The target is a UbiC transcription regulator-associated domain-containing protein from Actinomycetes.

Target sequence: MLYVGLEPAGDQVAACLRVEPGVEIVARRKMMTANDVPVRIATSYFRADLFGDTRLAEPEFVQPSLQSALTALGYSFGHAEEHLTARPPTAFERETLELEAGEWIVQVLRASYSAEDTPVHVLETICAANRHIFSIGQVAGYDEF

Starting minibinder sequence: SPLPRYVVDIIAFGGRVRFRIPATEPPVVERRDGRTTITMFLDVIDARGRRRRFLIVVVIDENAEDVTITIREVRN

The predicted pose of the binder on its target:
Amino acid sequence: MLYVGLEPAGDQVAACLRVEPGVEIVARRKMMTANDVPVRIATSYFRADLFGDTRLAEPEFVQPSLQSALTALGYSFGHAEEHLTARPPTAFERETLELEAGEWIVQVLRASYSAEDTPVHVLETICAANRHIFSIGQVAGYDEF
Amino acid sequence: SPLPRYVVDIIAFGGRVRFRIPATEPPVVERRDGRTTITMFLDVIDARGRRRRFLIVVVIDENAEDVTITIREVRN
Repeated sequence: MLYVGLEPAGDQVAACLRVEPGVEIVARRKMMTANDVPVRIATSYFRADLFGDTRLAEPEFVQPSLQSALTALGYSFGHAEEHLTARPPTAFERETLELEAGEWIVQVLRASYSAEDTPVHVLETICAANRHIFSIGQVAGYDEF
Repeated sequence: SPLPRYVVDIIAFGGRVRFRIPATEPPVVERRDGRTTITMFLDVIDARGRRRRFLIVVVIDENAEDVTITIREVRN
């Protein structure tokens, strides 16, 4: 199930996208399940001024991938940054992820920048903190320890 | 192994937060007013043999009740 729409940018996402907080941006959101259990809320954010009249703002899944669509629009990958926050859930997150009392979440924001240093994508992933073990080395392409 | 490695286990807020963070150098820890900041560097060798360096900053904020981790590639 996919939601696509315009949303006011929260402070963190706005900083990553280098837009003013509250500016409308494109959001593509889905809740992922495993065996009918919600495991993750994934939201892709894009600047509306760059992408608001592209496939990225349309309510269909983007094939073969969001990255391929960005490349086809002339934005080749440059670099990325990650920001992880572990905190208590909001009411929405608690309800959507069916969290137990006292469960926390981990929010991962991955901000992607083109080769020309344009912020092109922020991927927000929200999941239960104690249902996942997060290994930081994988972010840097380092996958063992 | 040619690179020394450290593993920093962050366990906070009664075990509700657990992160395992590799580092190439000893972490630098600063504590002030309910905030603990842990600064780490991680060097990796990519598939082409290039050394890439990452800055990892952990903030444990007892007043805000959160843990944040920022990861950025930096120049060697």

All structures and binding effects described here are computed predictions, not measurements.

The F54M/I69L mutant is predicted to bind the target worse and is dropped. Binder Ile69, on strand 6, forms a backbone hydrogen bond with target Leu84 and rests against it, while Phe54, on strand 5, has no lasting contact. The mutant cannot be placed reliably on the target. Losing isoleucine's shape may be responsible, but the edits are not separated.

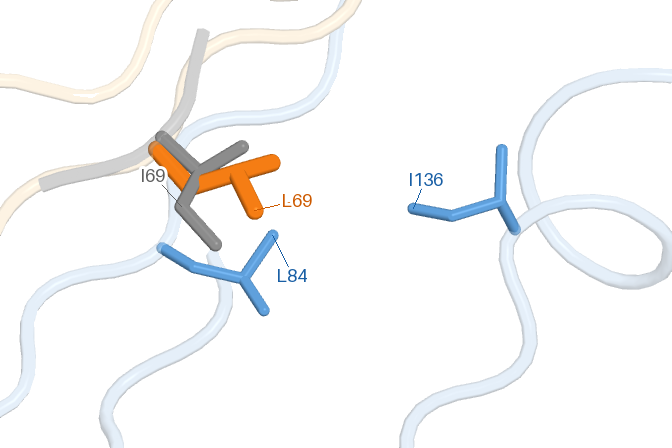
The I69L edit beside target Leu84 and Ile136, with the old side chain gray, the new one orange and target residues blue. In every panel, a dashed line is a polar contact in that particular model; the description keeps to bonds found in a majority of the models.

Following P22Y, the binder is expected to bind far more tightly, and it becomes the running best. Pro22, on strand 2, has no stable partner, whereas Tyr22 forms a backbone hydrogen bond with target Ile136 and lies against Gly137 and Gln138. Binder Arg20 gains backbone bonds to target Phe134 and Ile136, and binder Leu42 reaches Gly137. Proline lacks an amide hydrogen, so replacing it plausibly lets this strand pair with the target.

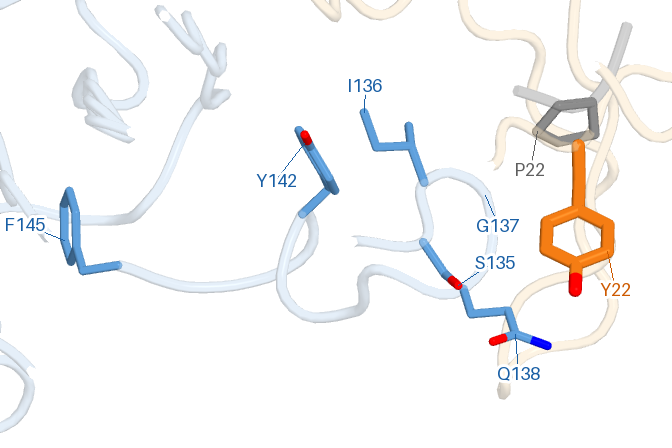
The P22Y edit with target Ile136, Gly137 and Gln138.

For F19M, the computed verdict is a large loss. Binder Phe19, on strand 2, spans target Ala86, Val106 and Phe134, but methionine retains only Val106. A flexible chain apparently fills this hydrophobic patch less well than a broad ring.

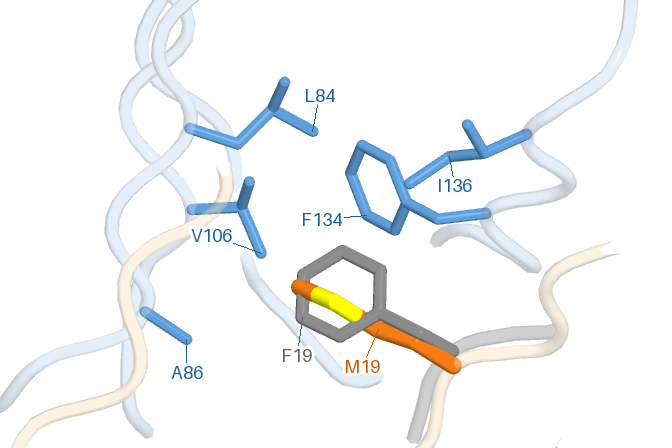
The F19M edit among target Ala86, Val106 and Phe134.

The modelled interface after E65M/D66T is about as stable as before, so the running best stands. On strand 6, Met65 settles against target Trp104, which glutamate only grazes, while Thr66 largely gives up the contact of Asp66 with target Arg87. The changes may offset each other, or both may matter little.

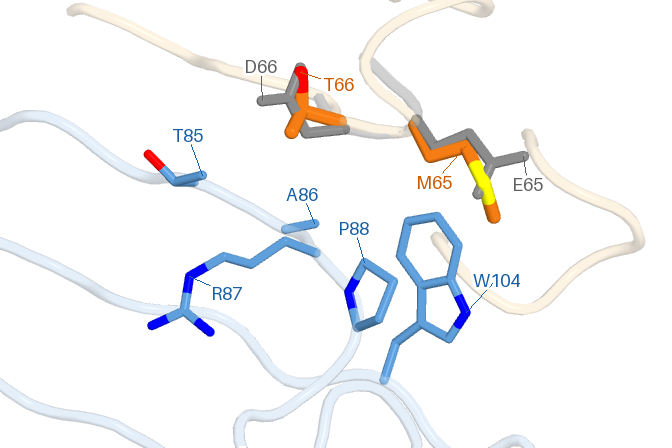
The E65M/D66T edits near target Arg87 and Trp104.

The R18V/D66E/I71M/R72S mutant's engagement with the target is predicted to weaken, and it is set aside. Met71, on strand 6, keeps its backbone bond to target Glu82, but trades packing against Glu82 and Ile136 for Gly137 and Tyr142. Binder position 66 shifts from target Arg87 to Thr85, Ser72 still meets target Glu81, and position 18 remains peripheral. Binder Ile69 also loses its packing with Leu84. Contacts gained elsewhere seem not to compensate, though no single edit can be blamed.

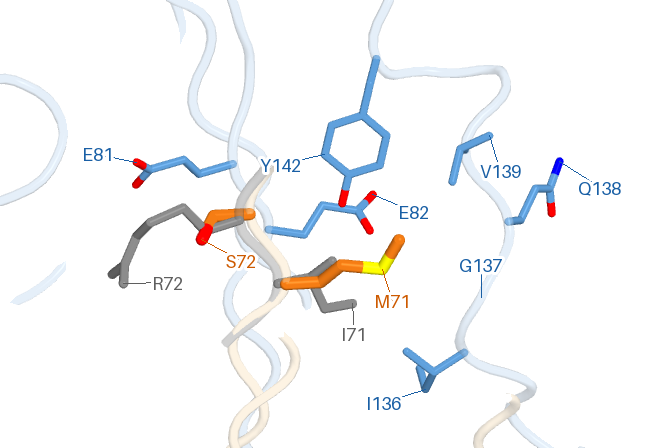
The I71M/R72S edits with target Glu81, Glu82, Ile136 and Tyr142.

With I21V, the binder ranks alongside the running best in predicted binding, and Ile21 stays. Either side chain at this strand 2 position contacts target Ile136, suggesting that isoleucine's extra carbon is dispensable.

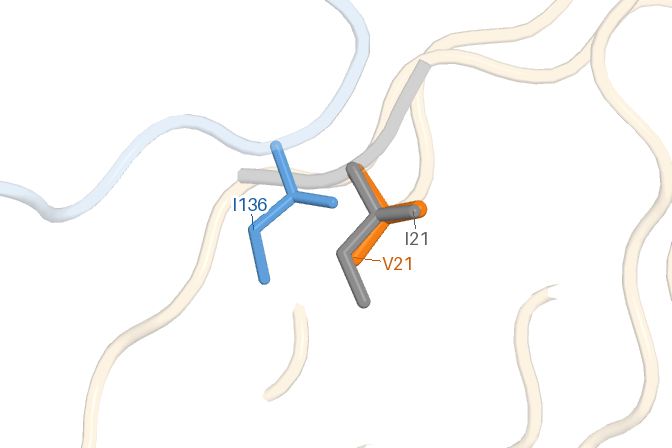
The I21V edit beside target Ile136.

The R18H/I21F/Y22T/I69F mutant is computed to bind far worse and is discarded. In the running best, binder Ile21 and Ile69 both touch target Ile136, Tyr22 pairs with its backbone, and Arg18 is marginal. No dependable bound arrangement emerges for the mutant. The new phenylalanines may crowd Ile136, although the other edits could contribute.

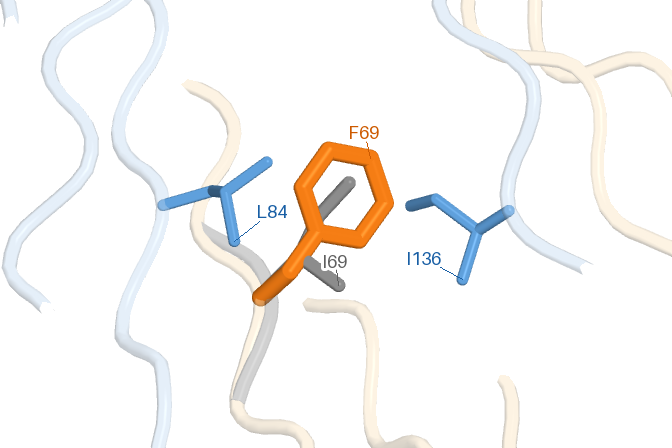
The I69F edit with target Leu84 and Ile136.

Following F19Y, the binder is expected to bind far less tightly, so Phe19 is retained. The mutant's position on the target is uncertain. Tyrosine adds only a hydroxyl, but among the nonpolar side chains of target Ala86, Val106 and Phe134, that group may lack both room and a hydrogen-bonding partner.

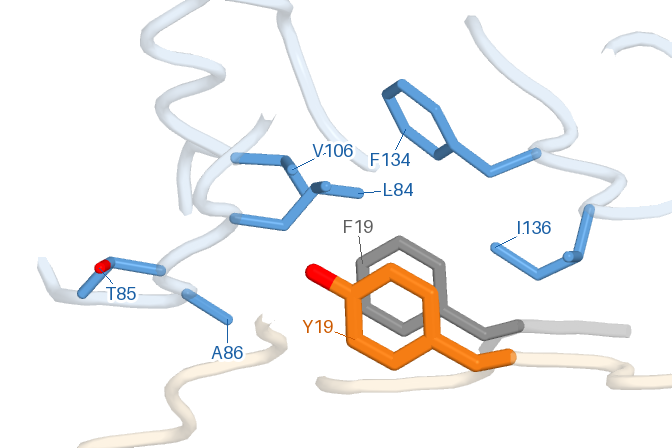
The F19Y edit among target Leu84, Ala86, Val106 and Phe134.

For I21Y, the predicted verdict is a large loss. Binder Ile21 sits against target Ile136, whereas the tyrosine mutant yields no trustworthy complex. Since valine is tolerated, this site seems to suit a compact aliphatic group better than a large ring.

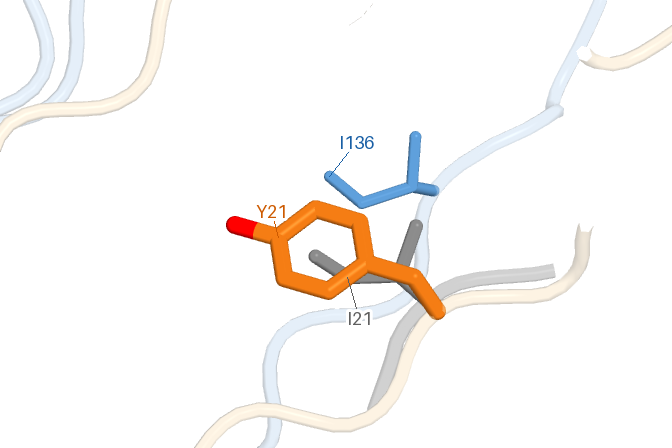
The I21Y edit next to target Ile136.

The interface after F54I/V67L is predicted to be about as stable as before, and neither edit is kept. Binder position 54 still touches target Tyr142, and position 67 keeps its backbone bond to target Ala86, an interaction open to either side chain. Elsewhere, binder Phe19 exchanges target Ala86 for Leu84, binder Tyr22 gains a hydrogen bond to Gln138, and binder Arg52 loses its bond to Tyr142 and salt bridge with Asp143. These shifts may balance out.

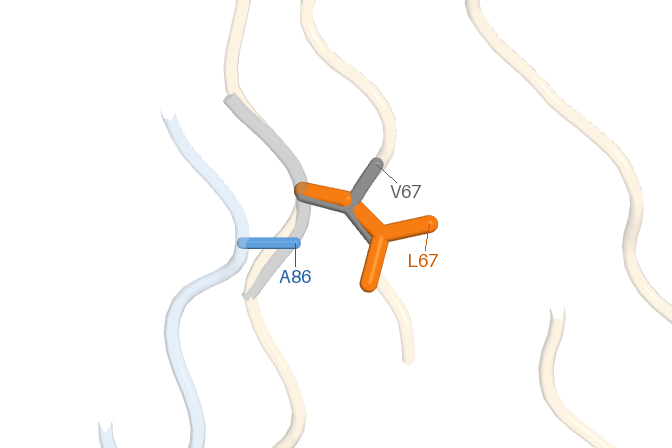
The V67L edit beside target Ala86.

The R18K mutant's computed engagement holds steady, leaving the running best unchanged. Binder Arg18, on strand 2, only brushes target Asn130 and Phe134. Lysine keeps the charge and a faint contact with Phe134, so little seems to be at stake.

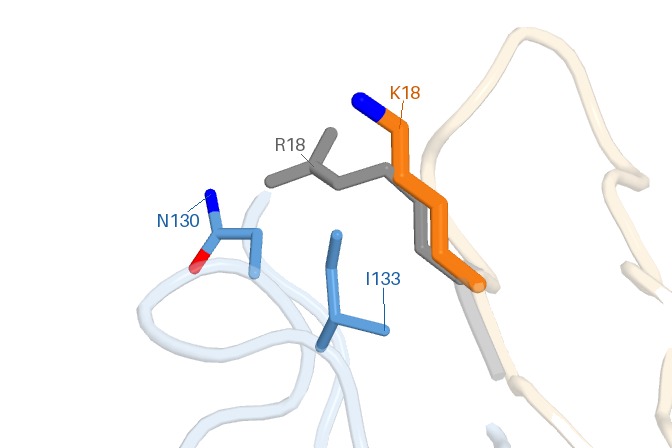
The R18K edit near target Asn130 and Ile133.

With R16M, predicted binding is level with the running best, and the edit is not adopted. Methionine loses the hydrogen bond from binder Arg16, on strand 2, to the backbone of target Gly102, but still lies against Trp104. That packing may matter more than the polar bond.

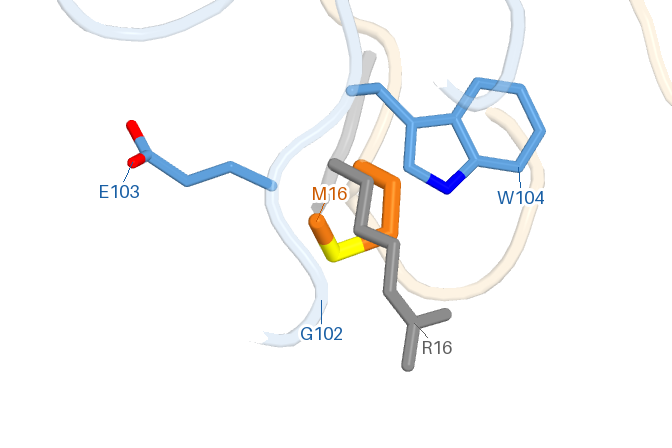
The R16M edit with target Gly102 and Trp104.

The R18T/R20M/L42S/I69T mutant is predicted to bind far worse and is dropped. Its binding geometry is unresolved. Serine and threonine put small polar groups where binder Leu42 meets target Gly137 and binder Ile69 meets target Leu84 and Ile136, which may cost hydrophobic packing. Binder Arg20 bonds through its backbone, as methionine could in principle, and Arg18 makes little contact, but neither of those edits can be cleared.

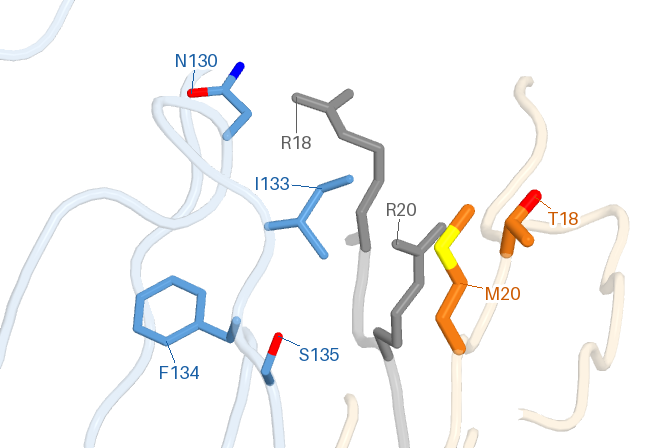
The R18T/R20M edits, laid onto the earlier design's pose, near target Asn130, Ile133, Phe134 and Ser135.

Following E65M/D66R, the binder is expected to bind more tightly, and both edits join P22Y in the running best. Met65 again turns a glancing contact with target Trp104 into a closer one, while Arg66 touches target Thr85 as well as Arg87. Because E65M/D66T is neutral, the comparison points to arginine, at least in the presence of Met65. Its long side chain is a likelier reason than its charge, since Arg87 is also positive.

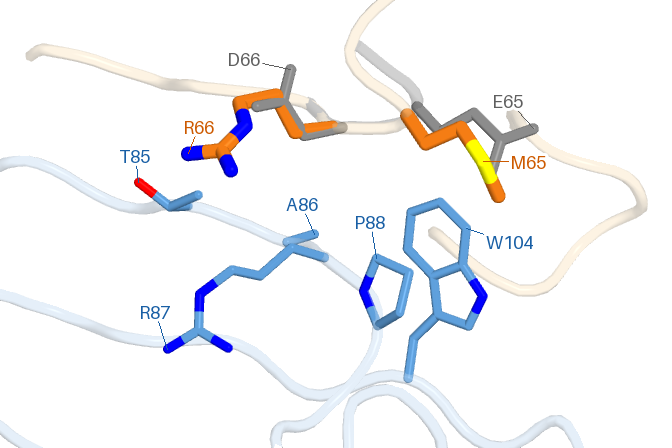
The E65M/D66R edits with target Thr85, Arg87 and Trp104.

For P2L/V44E, the computed verdict is neutral, and the edits are not carried forward. Binder position 2, in a loop, has no persistent target contact with either residue. On strand 4, Glu44 touches target Val139 as valine does, presumably through its methylene groups.

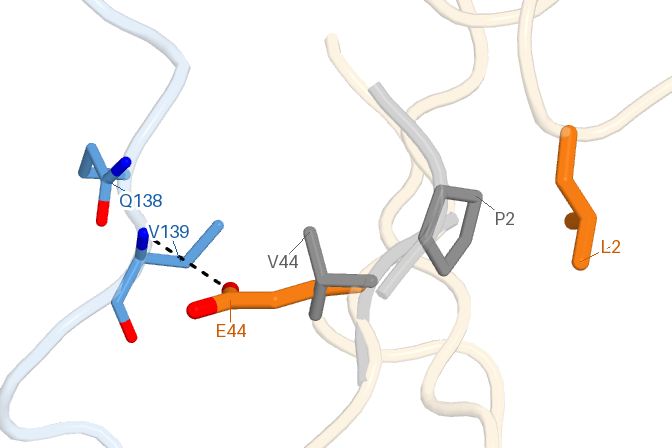
The P2L/V44E edits, with target Gln138 and Val139.

The modelled interface after V44E alone is about as stable as before, so the running best stands. Here Glu44 keeps the contact with target Val139 and adds a hydrogen bond to its backbone, while binder Ile71 reaches target Tyr142. The added contacts bring no evident benefit, and the structure does not show why.

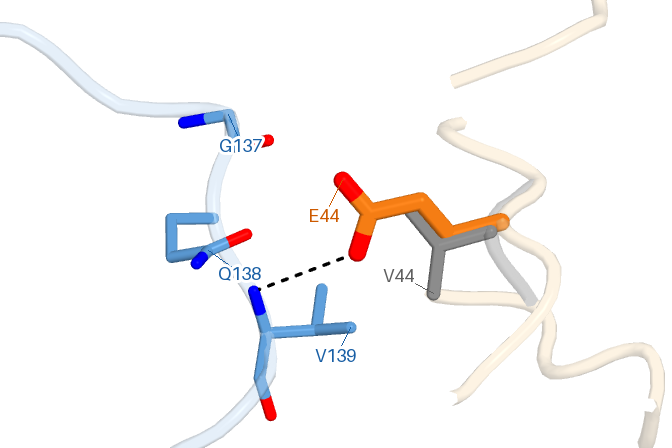
The V44E edit beside target Gly137, Gln138 and Val139.

With L3R/L42H/V44E/V58A, the binder ranks above the running best in predicted binding and replaces it. His42, on strand 4, preserves leucine's contact with target Gly137 and adds a hydrogen bond to its backbone, while Glu44 bonds to the backbone of target Val139. Binder positions 3 and 58 have no regular target contact before or after. Binder Arg52 and Ile71 gain contacts with Val139 and Tyr142 respectively, and Tyr22 loses Gly137. Since V44E alone is neutral, His42 is a plausible contributor, but no mutant isolates it.

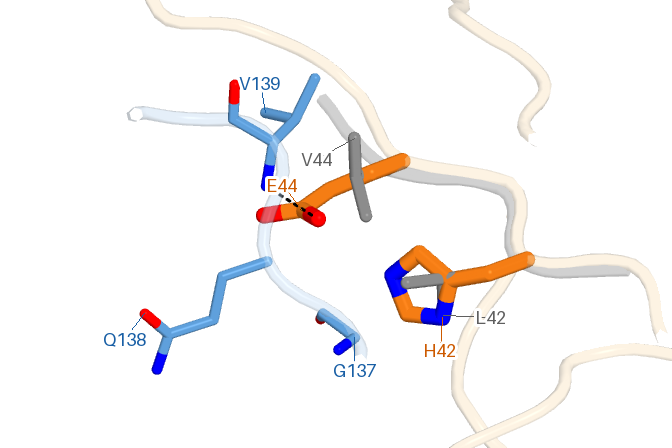
The L42H/V44E edits along target Gly137, Gln138 and Val139.

The best design overall carries L3R/P22Y/L42H/V44E/V58A/E65M/D66R. It is predicted to bind far better than the start, with a confidently modelled interface.

Final sequence: SPRPRYVVDIIAFGGRVRFRIYATEPPVVERRDGRTTITMFHDEIDARGRRRRFLIVAVIDENAMRVTITIREVRN

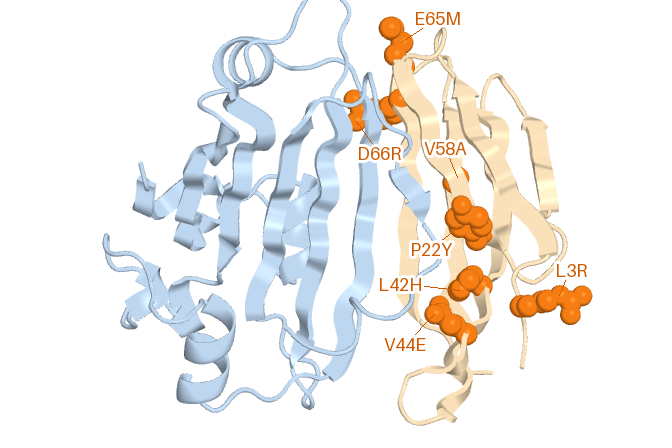
The final complex, with the target pale blue, the binder pale orange and side chains that differ from the start as orange spheres.

The predictions favor a binder that pairs backbone to backbone with two stretches of this target: binder positions 67, 69 and 71 with target Ala86, Leu84 and Glu82, and binder positions 20 and 22 with target Phe134 and Ile136. Position 22 does far better with tyrosine than proline, probably because its backbone can donate a hydrogen bond. Between these strands, the preferred side chains are phenylalanine at 19 and isoleucine or valine at 21. Isoleucine also seems worth keeping at 69 and 71, though that evidence comes only from combined edits.

Around this core, the predictions favor arginine at binder position 66 together with methionine at 65 against target Trp104. They may also favor side chains at 42 and 44 that can bond to the backbone of the target loop from Gly137 to Val139. Binder positions 16, 18, 54 and 67 tolerate some change. The choices to avoid are proline at 22, methionine or tyrosine at 19, and a bulky ring at 21.